The target is a glycosyl transferase, or possibly one domain of it.

Target sequence: MKTNASKEVSDAFEQLTDGASQADFWRVFVLNDIGGIYMDIDAHLVWPLSKIIKEDDTEIFLLNKQHFTNYFIASQKNNPVLEKSISIIVQNIKNKTLDGGVYSLTGPMVINKAIGNSNVNHRYYKITCIQGSFTNEYFQYIDKPRGKWTHAKNEDLIKKAKKI

Starting minibinder: QLRPGEAERLFYNDDVAILAHGLPGERGEVLVVVVIIREGEDAKMFVKIFDSMDEARAFVRRVENLTAREVEEQLSDWEEVD

The two are predicted to dock like this:
């Protein structure tokens, strides 16, 4: 099935050079396009999925304290939060908003901005999904940012113009 | 054995889930995570380092038939995660 990506969205995606940013963008696009569940490869369900997802859930955003994460997302297609996430990412790429790195360009900051003050269906991470870099070292500092998702410099997250 | 960053769910029922996470190092240590849901309370999460998966599985056998309250009582020397 051909994707429904606009040229603007696909052009923005092609500007990304980093795998973490590409995964961030891809997950919200695919979930919005066809629905489903996204999990980072190193994420682990606390209970089996049949215990976590209820029959009438149309979305589940994952809450860690007062902030939404993006390593687990469940959604039906055509979710306004995911649509807004895509729009924010496209604008960040167009505006070269690179100073917050992957986190701000494509990552969890985006979904938090898209949610804003809206009332979304959510689950707390402790009863849903734990990220696999949840080691003893990081565990003692769970309220601090994890290590960087990439070693790429912020300035290199977007393709540079080649045409002369 | 679990590599760093890998995890395995060792046990669950309606109120309790127990996972093991691989830790860095050569000894096969694991971080065991217990999540407890009790009626009328927020979920609680406790962690402890075990020397091996075998010890983690032994812990599971000791608690698998306990109520959530009884499991929590076994965790008095564990670290609670906020």
């Amino acid at each position: 099935m051909k994707t429904n990506a606009s040229k603007e969205v696909s052009d923005a995606f092609e500007q990304l050079t980093d795998g973490a940013s590409q995964a961030d963008f891809w997950r919200v696009f695919v979930l919005n396009d066809i629905g489903g569940i996204y999990m980072d490869i190193d994420a682990h369900l606390v209970w089996p999925l049949s215990k976590i997802i209820k029959e009438d859930d149309t979305e589940i955003f994952l809450l860690n304290k007062q902030h939404f994460t993006n390593y687990f997302i469940a959604s039906q297609k055509n979710n306004p939060v995911l649509e807004k996430s895509i729009s924010i990412i496209v604008q960040n790429i167009k505006n070269k908003t690179l100073d917050g790195g992957v986190y701000s360009l494509t990552g969890p900051m985006v979904i938090n901005k898209a949610i804003g003050n809206s009332n979304v269906n959510h689950r707390y991470y402790k009863i849903t999904c734990i990220q696999g870099s949840f080691t003893n070292e990081y565990f003692q500092y769970i309220d601090k940012p994890r290590g960087k998702w990439t070693h790429a410099k912020n300035e290199d997250l977007i393709k540079k113009a080649k045409k002369i | 054995q679990l590599r760093p960053g890998e995890a395995e769910r060792l046990f669950y029922n309606d109120d309790v889930a127990i996972l093991a996470h691989g830790l860095p190092g050569e000894r096969g240590e694991v971080l065991v995570v217990v999540v407890i849901i009790r009626e009328g309370e927020d979920a609680k999460m406790f962690v402890k380092i075990f020397d091996s998966m075998d010890e983690a599985r032994a812990f599971v056998r000791r608690v698998e038939n306990l109520t959530a309250r009884e499991v929590e009582e076994q965790l008095s020397d564990w670290e609670e995660v906020d």

All structures here are modeled, and every effect on binding is a prediction from them, not a measurement.

The first mutant carries V35I, in the binder's third strand, where valine rests against target V46 and W47. It scores below the starting design. Isoleucine keeps both contacts and reaches target K126, but binder M45 loses touch with target I130. The added methyl group may crowd a site that valine already fills.

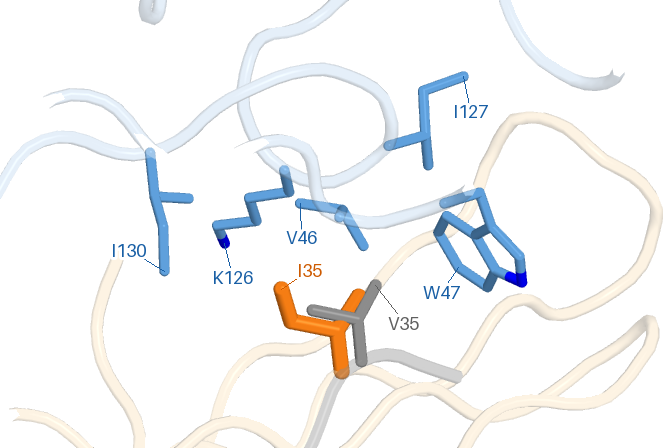
V35I near target V46, W47, K126, I127 and I130, with the old side chain in gray, the new one in orange and target residues in blue. Each close-up shows one of several predicted models, with close polar atoms joined by dashes; the text counts only contacts that most of the models share.

In the binder's first strand, Y12E replaces a tyrosine that lies against target W47 and P48. The mutation is expected to reduce affinity. Glutamate still touches both residues, but a charged carboxylate is probably a poorer partner than an aromatic ring for tryptophan and proline.

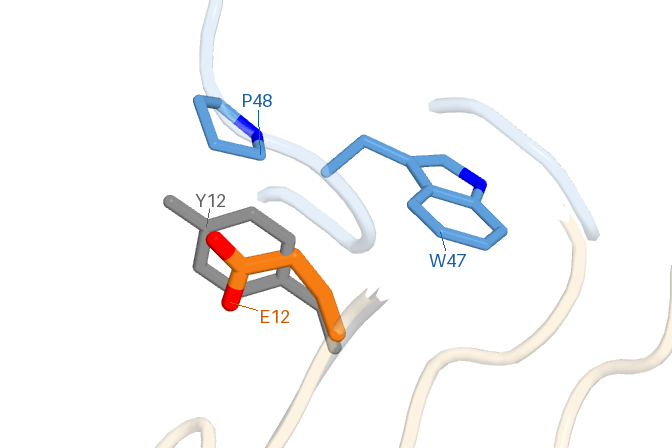
Y12E beside target W47 and P48.

D14L changes a binder loop aspartate that forms a salt bridge with target K51. This mutant is far inferior by the score, and the model cannot place it reliably on the target. Leucine cannot pair with lysine and may also disturb the loop's shape, although neither explanation can be checked without a dependable structure.

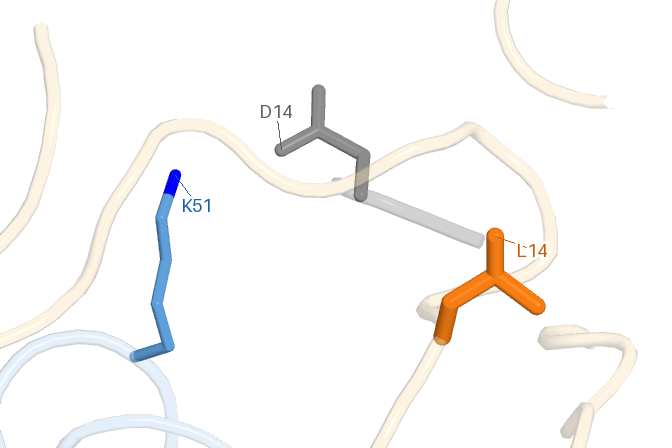
D14L laid onto the earlier design's pose, with target K51.

Binder R9, in the first strand, hydrogen-bonds to the backbone of target L45, V46 and W47 and leans against W47 and P48. With R9Q, the design scores below the current lead, which is still the starting sequence. Glutamine retains only the hydrogen bond to V46. It is shorter and has fewer donors than arginine, which likely prevents it from spanning this stretch of backbone.

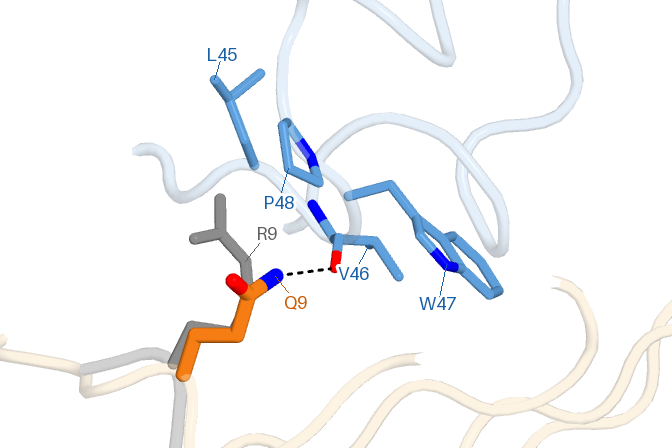
R9Q with target L45, V46, W47 and P48.

The next mutant, A17L, alters an alanine in the binder's second strand that sits against target V46 and W47. Affinity is expected to fall sharply, and no trustworthy binding arrangement emerges. Leucine suits these nonpolar neighbors chemically, so its bulk is the more plausible problem.

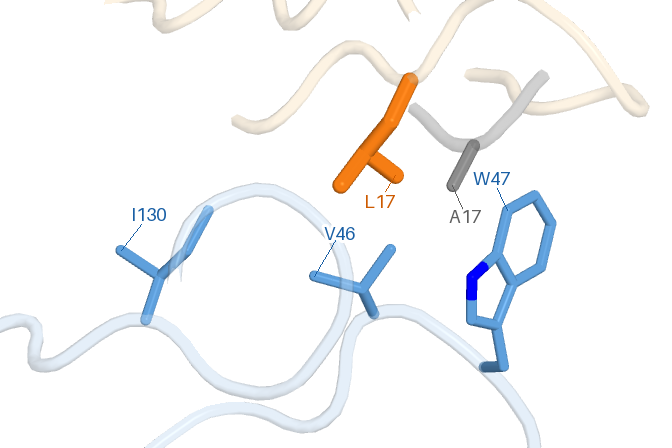
A17L near target V46, W47 and I130.

E41D shortens an acidic residue in a binder loop that has no consistent contact with the target. The mutant scores above the starting design and becomes the current lead, so D41 is carried forward. Aspartate makes no consistent contact in this model either, leaving the gain unexplained by the interface. An effect on the loop's conformation is possible.

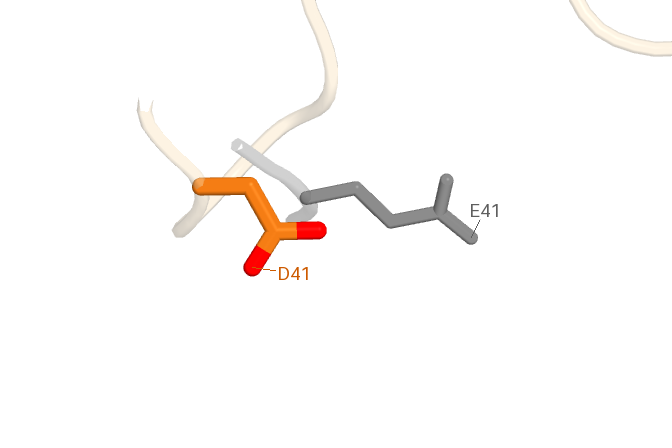
E41D, with no target residue close enough to be drawn.

A17K puts lysine in place of the binder alanine that faces target V46 and W47. By the score, it is far inferior to the current lead. The model again fails to settle on a reliable complex. As with leucine, the side chain is probably too large, and burying its charge could add a further cost.

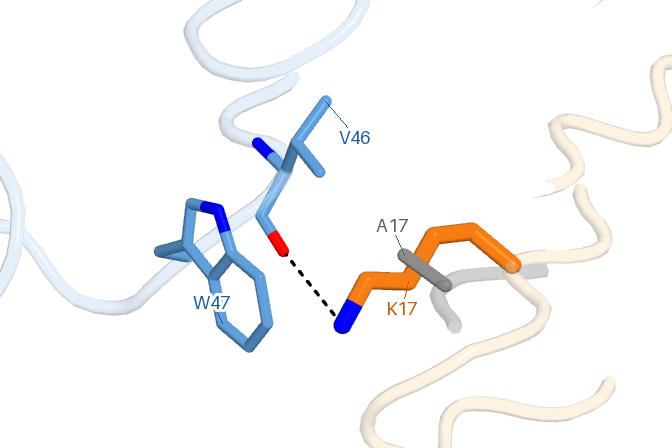
A17K beside target V46 and W47.

Farther along the second strand, L19M replaces a binder leucine that touches target V46. The predicted effect is reduced affinity. Methionine contacts target H44 instead of V46, and binder L31 loses its contact with target F134. The unbranched, flexible chain appears to fit this spot less well than leucine, despite similar hydrophobicity.

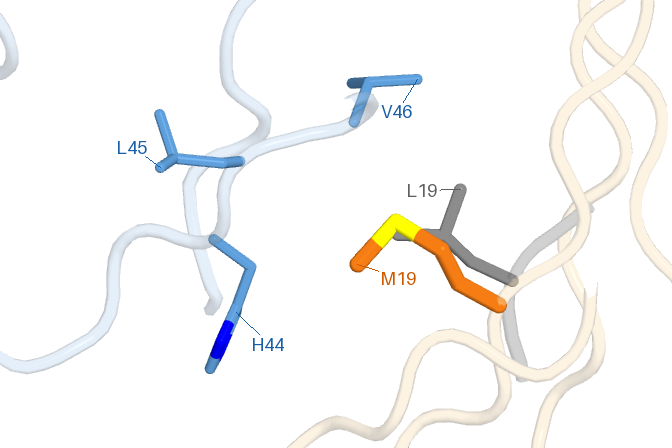
L19M with target H44, L45 and V46.

A17R introduces arginine where the binder's alanine meets target V46 and W47. It scores far below the current lead. Arginine keeps those contacts and hydrogen-bonds to the backbone of target I127, while binder V33 gains a contact with target I130. Binder R9 now lies against target V46, but loses its hydrogen bonds to the V46 and W47 backbone and its contact with P48. Making room for a large residue seems to cost more than the new interactions return.

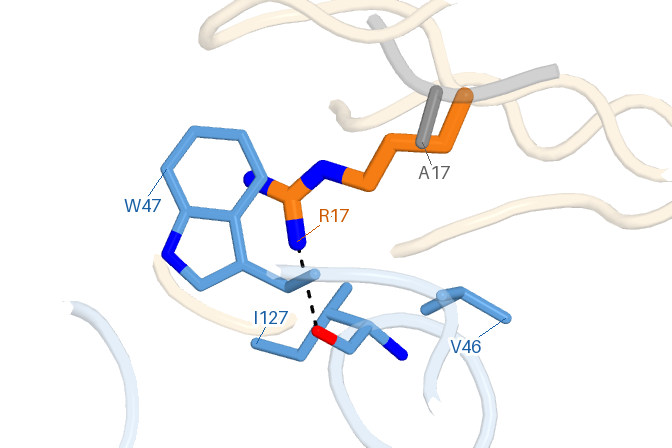
A17R near target V46, W47 and I127.

In the binder's fourth strand, V47E changes a valine that contacts target F134 in the current lead. This mutant is inferior by the score. Glutamate still touches F134, but binder H21 and L31 both lose contact with target T135. A charge beside the phenyl ring is likely unfavorable and may loosen the neighboring packing.

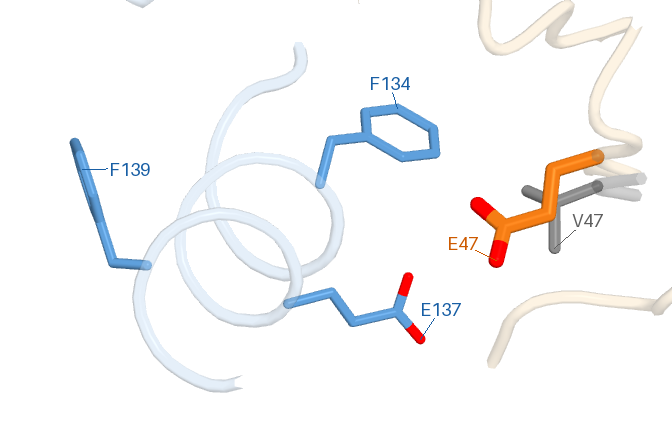
V47E with target F134, E137 and F139.

V35I is next tested in the D41 background, again replacing the binder valine that contacts target V46 and W47. It is expected to reduce affinity here too. Isoleucine adds the same contact with target K126, while binder R9 loses its hydrogen bonds to the V46 and W47 backbone and binder L19 separates from V46. The losses differ between backgrounds, but both sets suggest that extra bulk displaces other contacts.

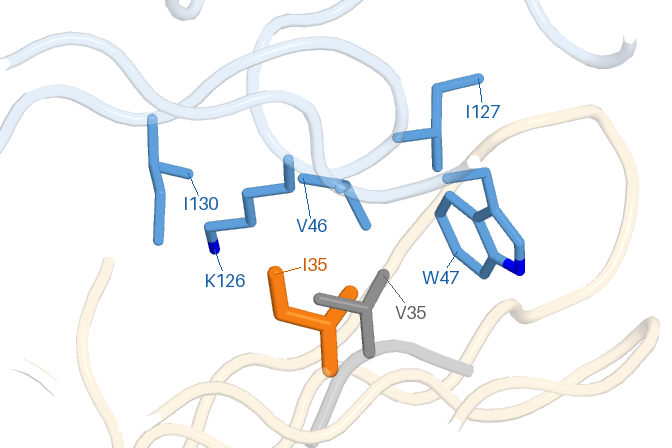
V35I in the D41 background, near target V46, W47, K126, I127 and I130.

Binder M45, in the fourth strand, lies among target Y125, K126, I130 and F134. The M45D mutant scores far below the current lead. Aspartate forms a salt bridge with K126 but gives up the other partners. Binder L19 loses target V46 and binder L31 loses target F134 and T135, while binder I36 gains target V46 and W47 and binder R38 gains target I127. An ion pair apparently cannot replace a long nonpolar side chain across this largely hydrophobic patch.

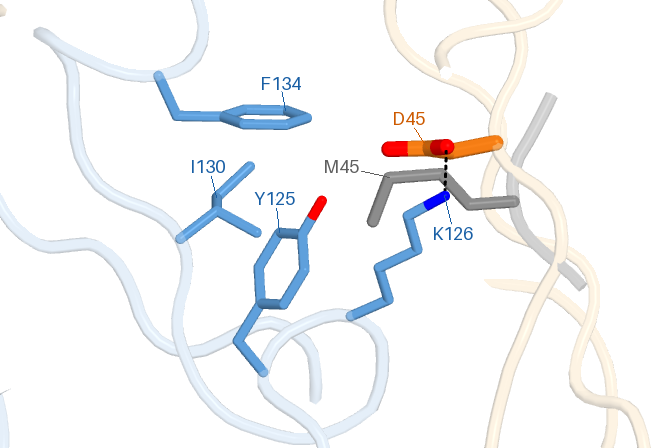
M45D with target Y125, K126, I130 and F134.

L19I swaps the binder leucine next to target V46 for its isomer. A large reduction in affinity is predicted. Isoleucine still touches V46, so the contacts do not account for the result. Taken with L19M, it suggests that the position depends on leucine's particular shape.

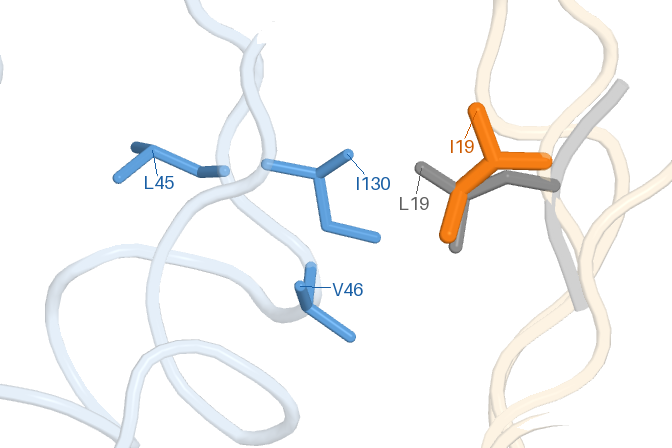
L19I near target L45, V46 and I130.

H21F, also in the binder's second strand, replaces a histidine that contacts target T135. The mutation is expected to enhance affinity, and it joins E41D in the current lead. Phenylalanine keeps T135 and extends to target H44, I130 and G132. Elsewhere, binder L31 loses T135, and binder D14 trades its salt bridge with target K51 for a backbone hydrogen bond. The larger, nonpolar ring probably fills the space between these target residues better than histidine does.

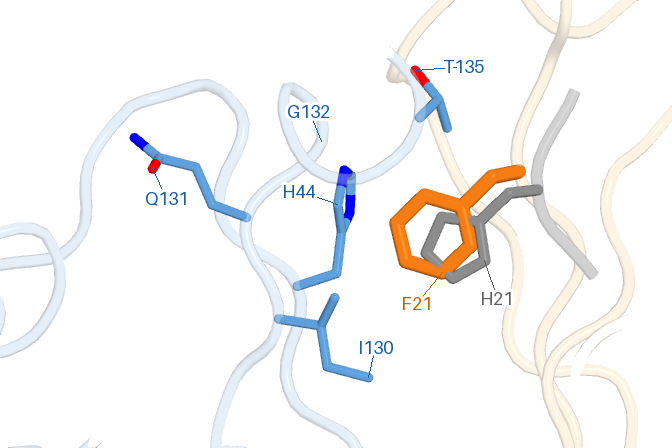
H21F among target H44, I130, Q131, G132 and T135.

E64R reverses the charge of a binder loop residue with no persistent target contact. The mutant scores about level with the current lead and is not kept. Arginine also stays off the target, which fits the neutral result, although binder I49 loses its contact with target F139.

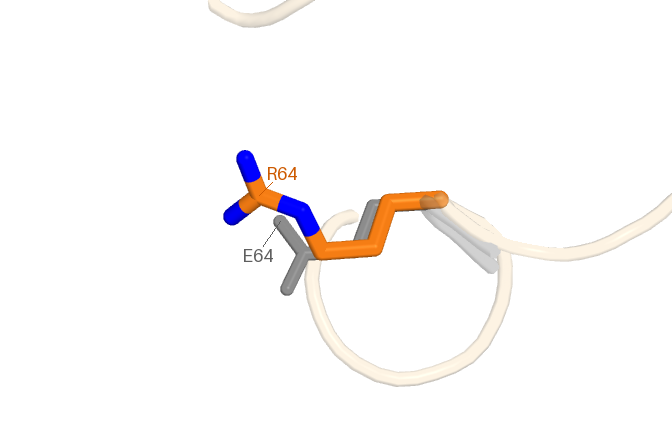
E64R, with no target residue near enough to be drawn.

A17E places glutamate at the binder alanine adjoining target V46 and W47. It is far inferior to the current lead by the score. Glutamate keeps both contacts and hydrogen-bonds to the W47 backbone, but the binder shifts on the target. Binder G5 loses its backbone hydrogen bond to target H44, and binder R9 no longer rests against target W47. Binder D14 reverts to a salt bridge with target K51, and binder I36 meets target V46 and W47. Nonpolar, basic and acidic replacements all fare badly at position 17, pointing to size as the shared cause.

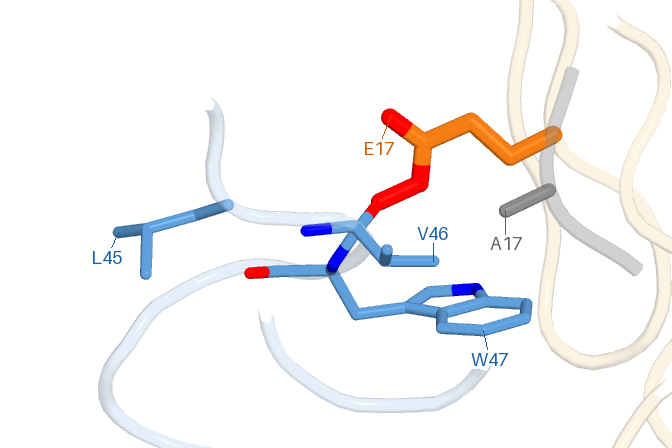
A17E with target L45, V46 and W47.

The best design overall is H21F+E41D, which scores above the starting design and has a confidently predicted interface. In this model, binder D41 does touch target Y124 and I127, although these contacts were not consistently present when the mutation was introduced.

Final sequence: QLRPGEAERLFYNDDVAILAFGLPGERGEVLVVVVIIREGDDAKMFVKIFDSMDEARAFVRRVENLTAREVEEQLSDWEEVD

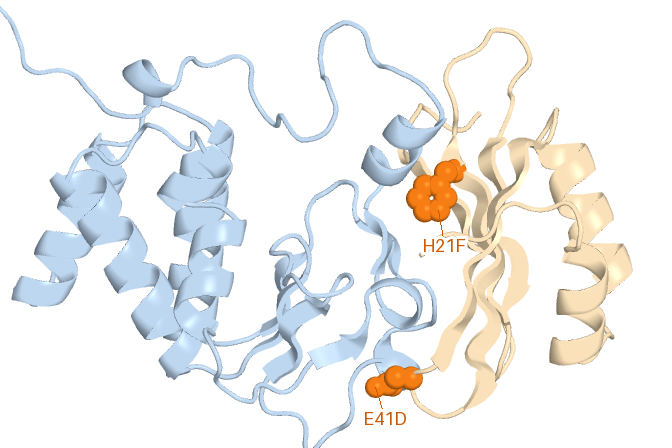
The whole final complex, with the target in pale blue, the binder in pale orange and the side chains that differ from the start as orange spheres.

The predictions favor a binder that fits closely along target H44 to P48. This calls for arginine at binder position 9 to hydrogen-bond to the target backbone, and an aromatic residue at 12 against target W47 and P48. The nonpolar side chains around target V46 need the right size and shape: alanine at 17, leucine at 19 and valine at 35. Backbone hydrogen bonds from binder G5, N13, V81 and D82 also support the modeled interface, though these positions are untested.

Across the patch from target Y125 to F139, the models prefer hydrophobic side chains. These are phenylalanine at binder position 21, which also reaches target H44, methionine at 45 and valine at 47. In the binder's loops, aspartate is favored over leucine at 14, near target K51, and over glutamate at 41, while the charge at 64 appears to matter little. The changes to avoid are added bulk at 17 or 35, a reshaped side chain at 19, a shorter one at 9, and acidic residues at 12, 45 or 47, even where a new salt bridge or hydrogen bond can form.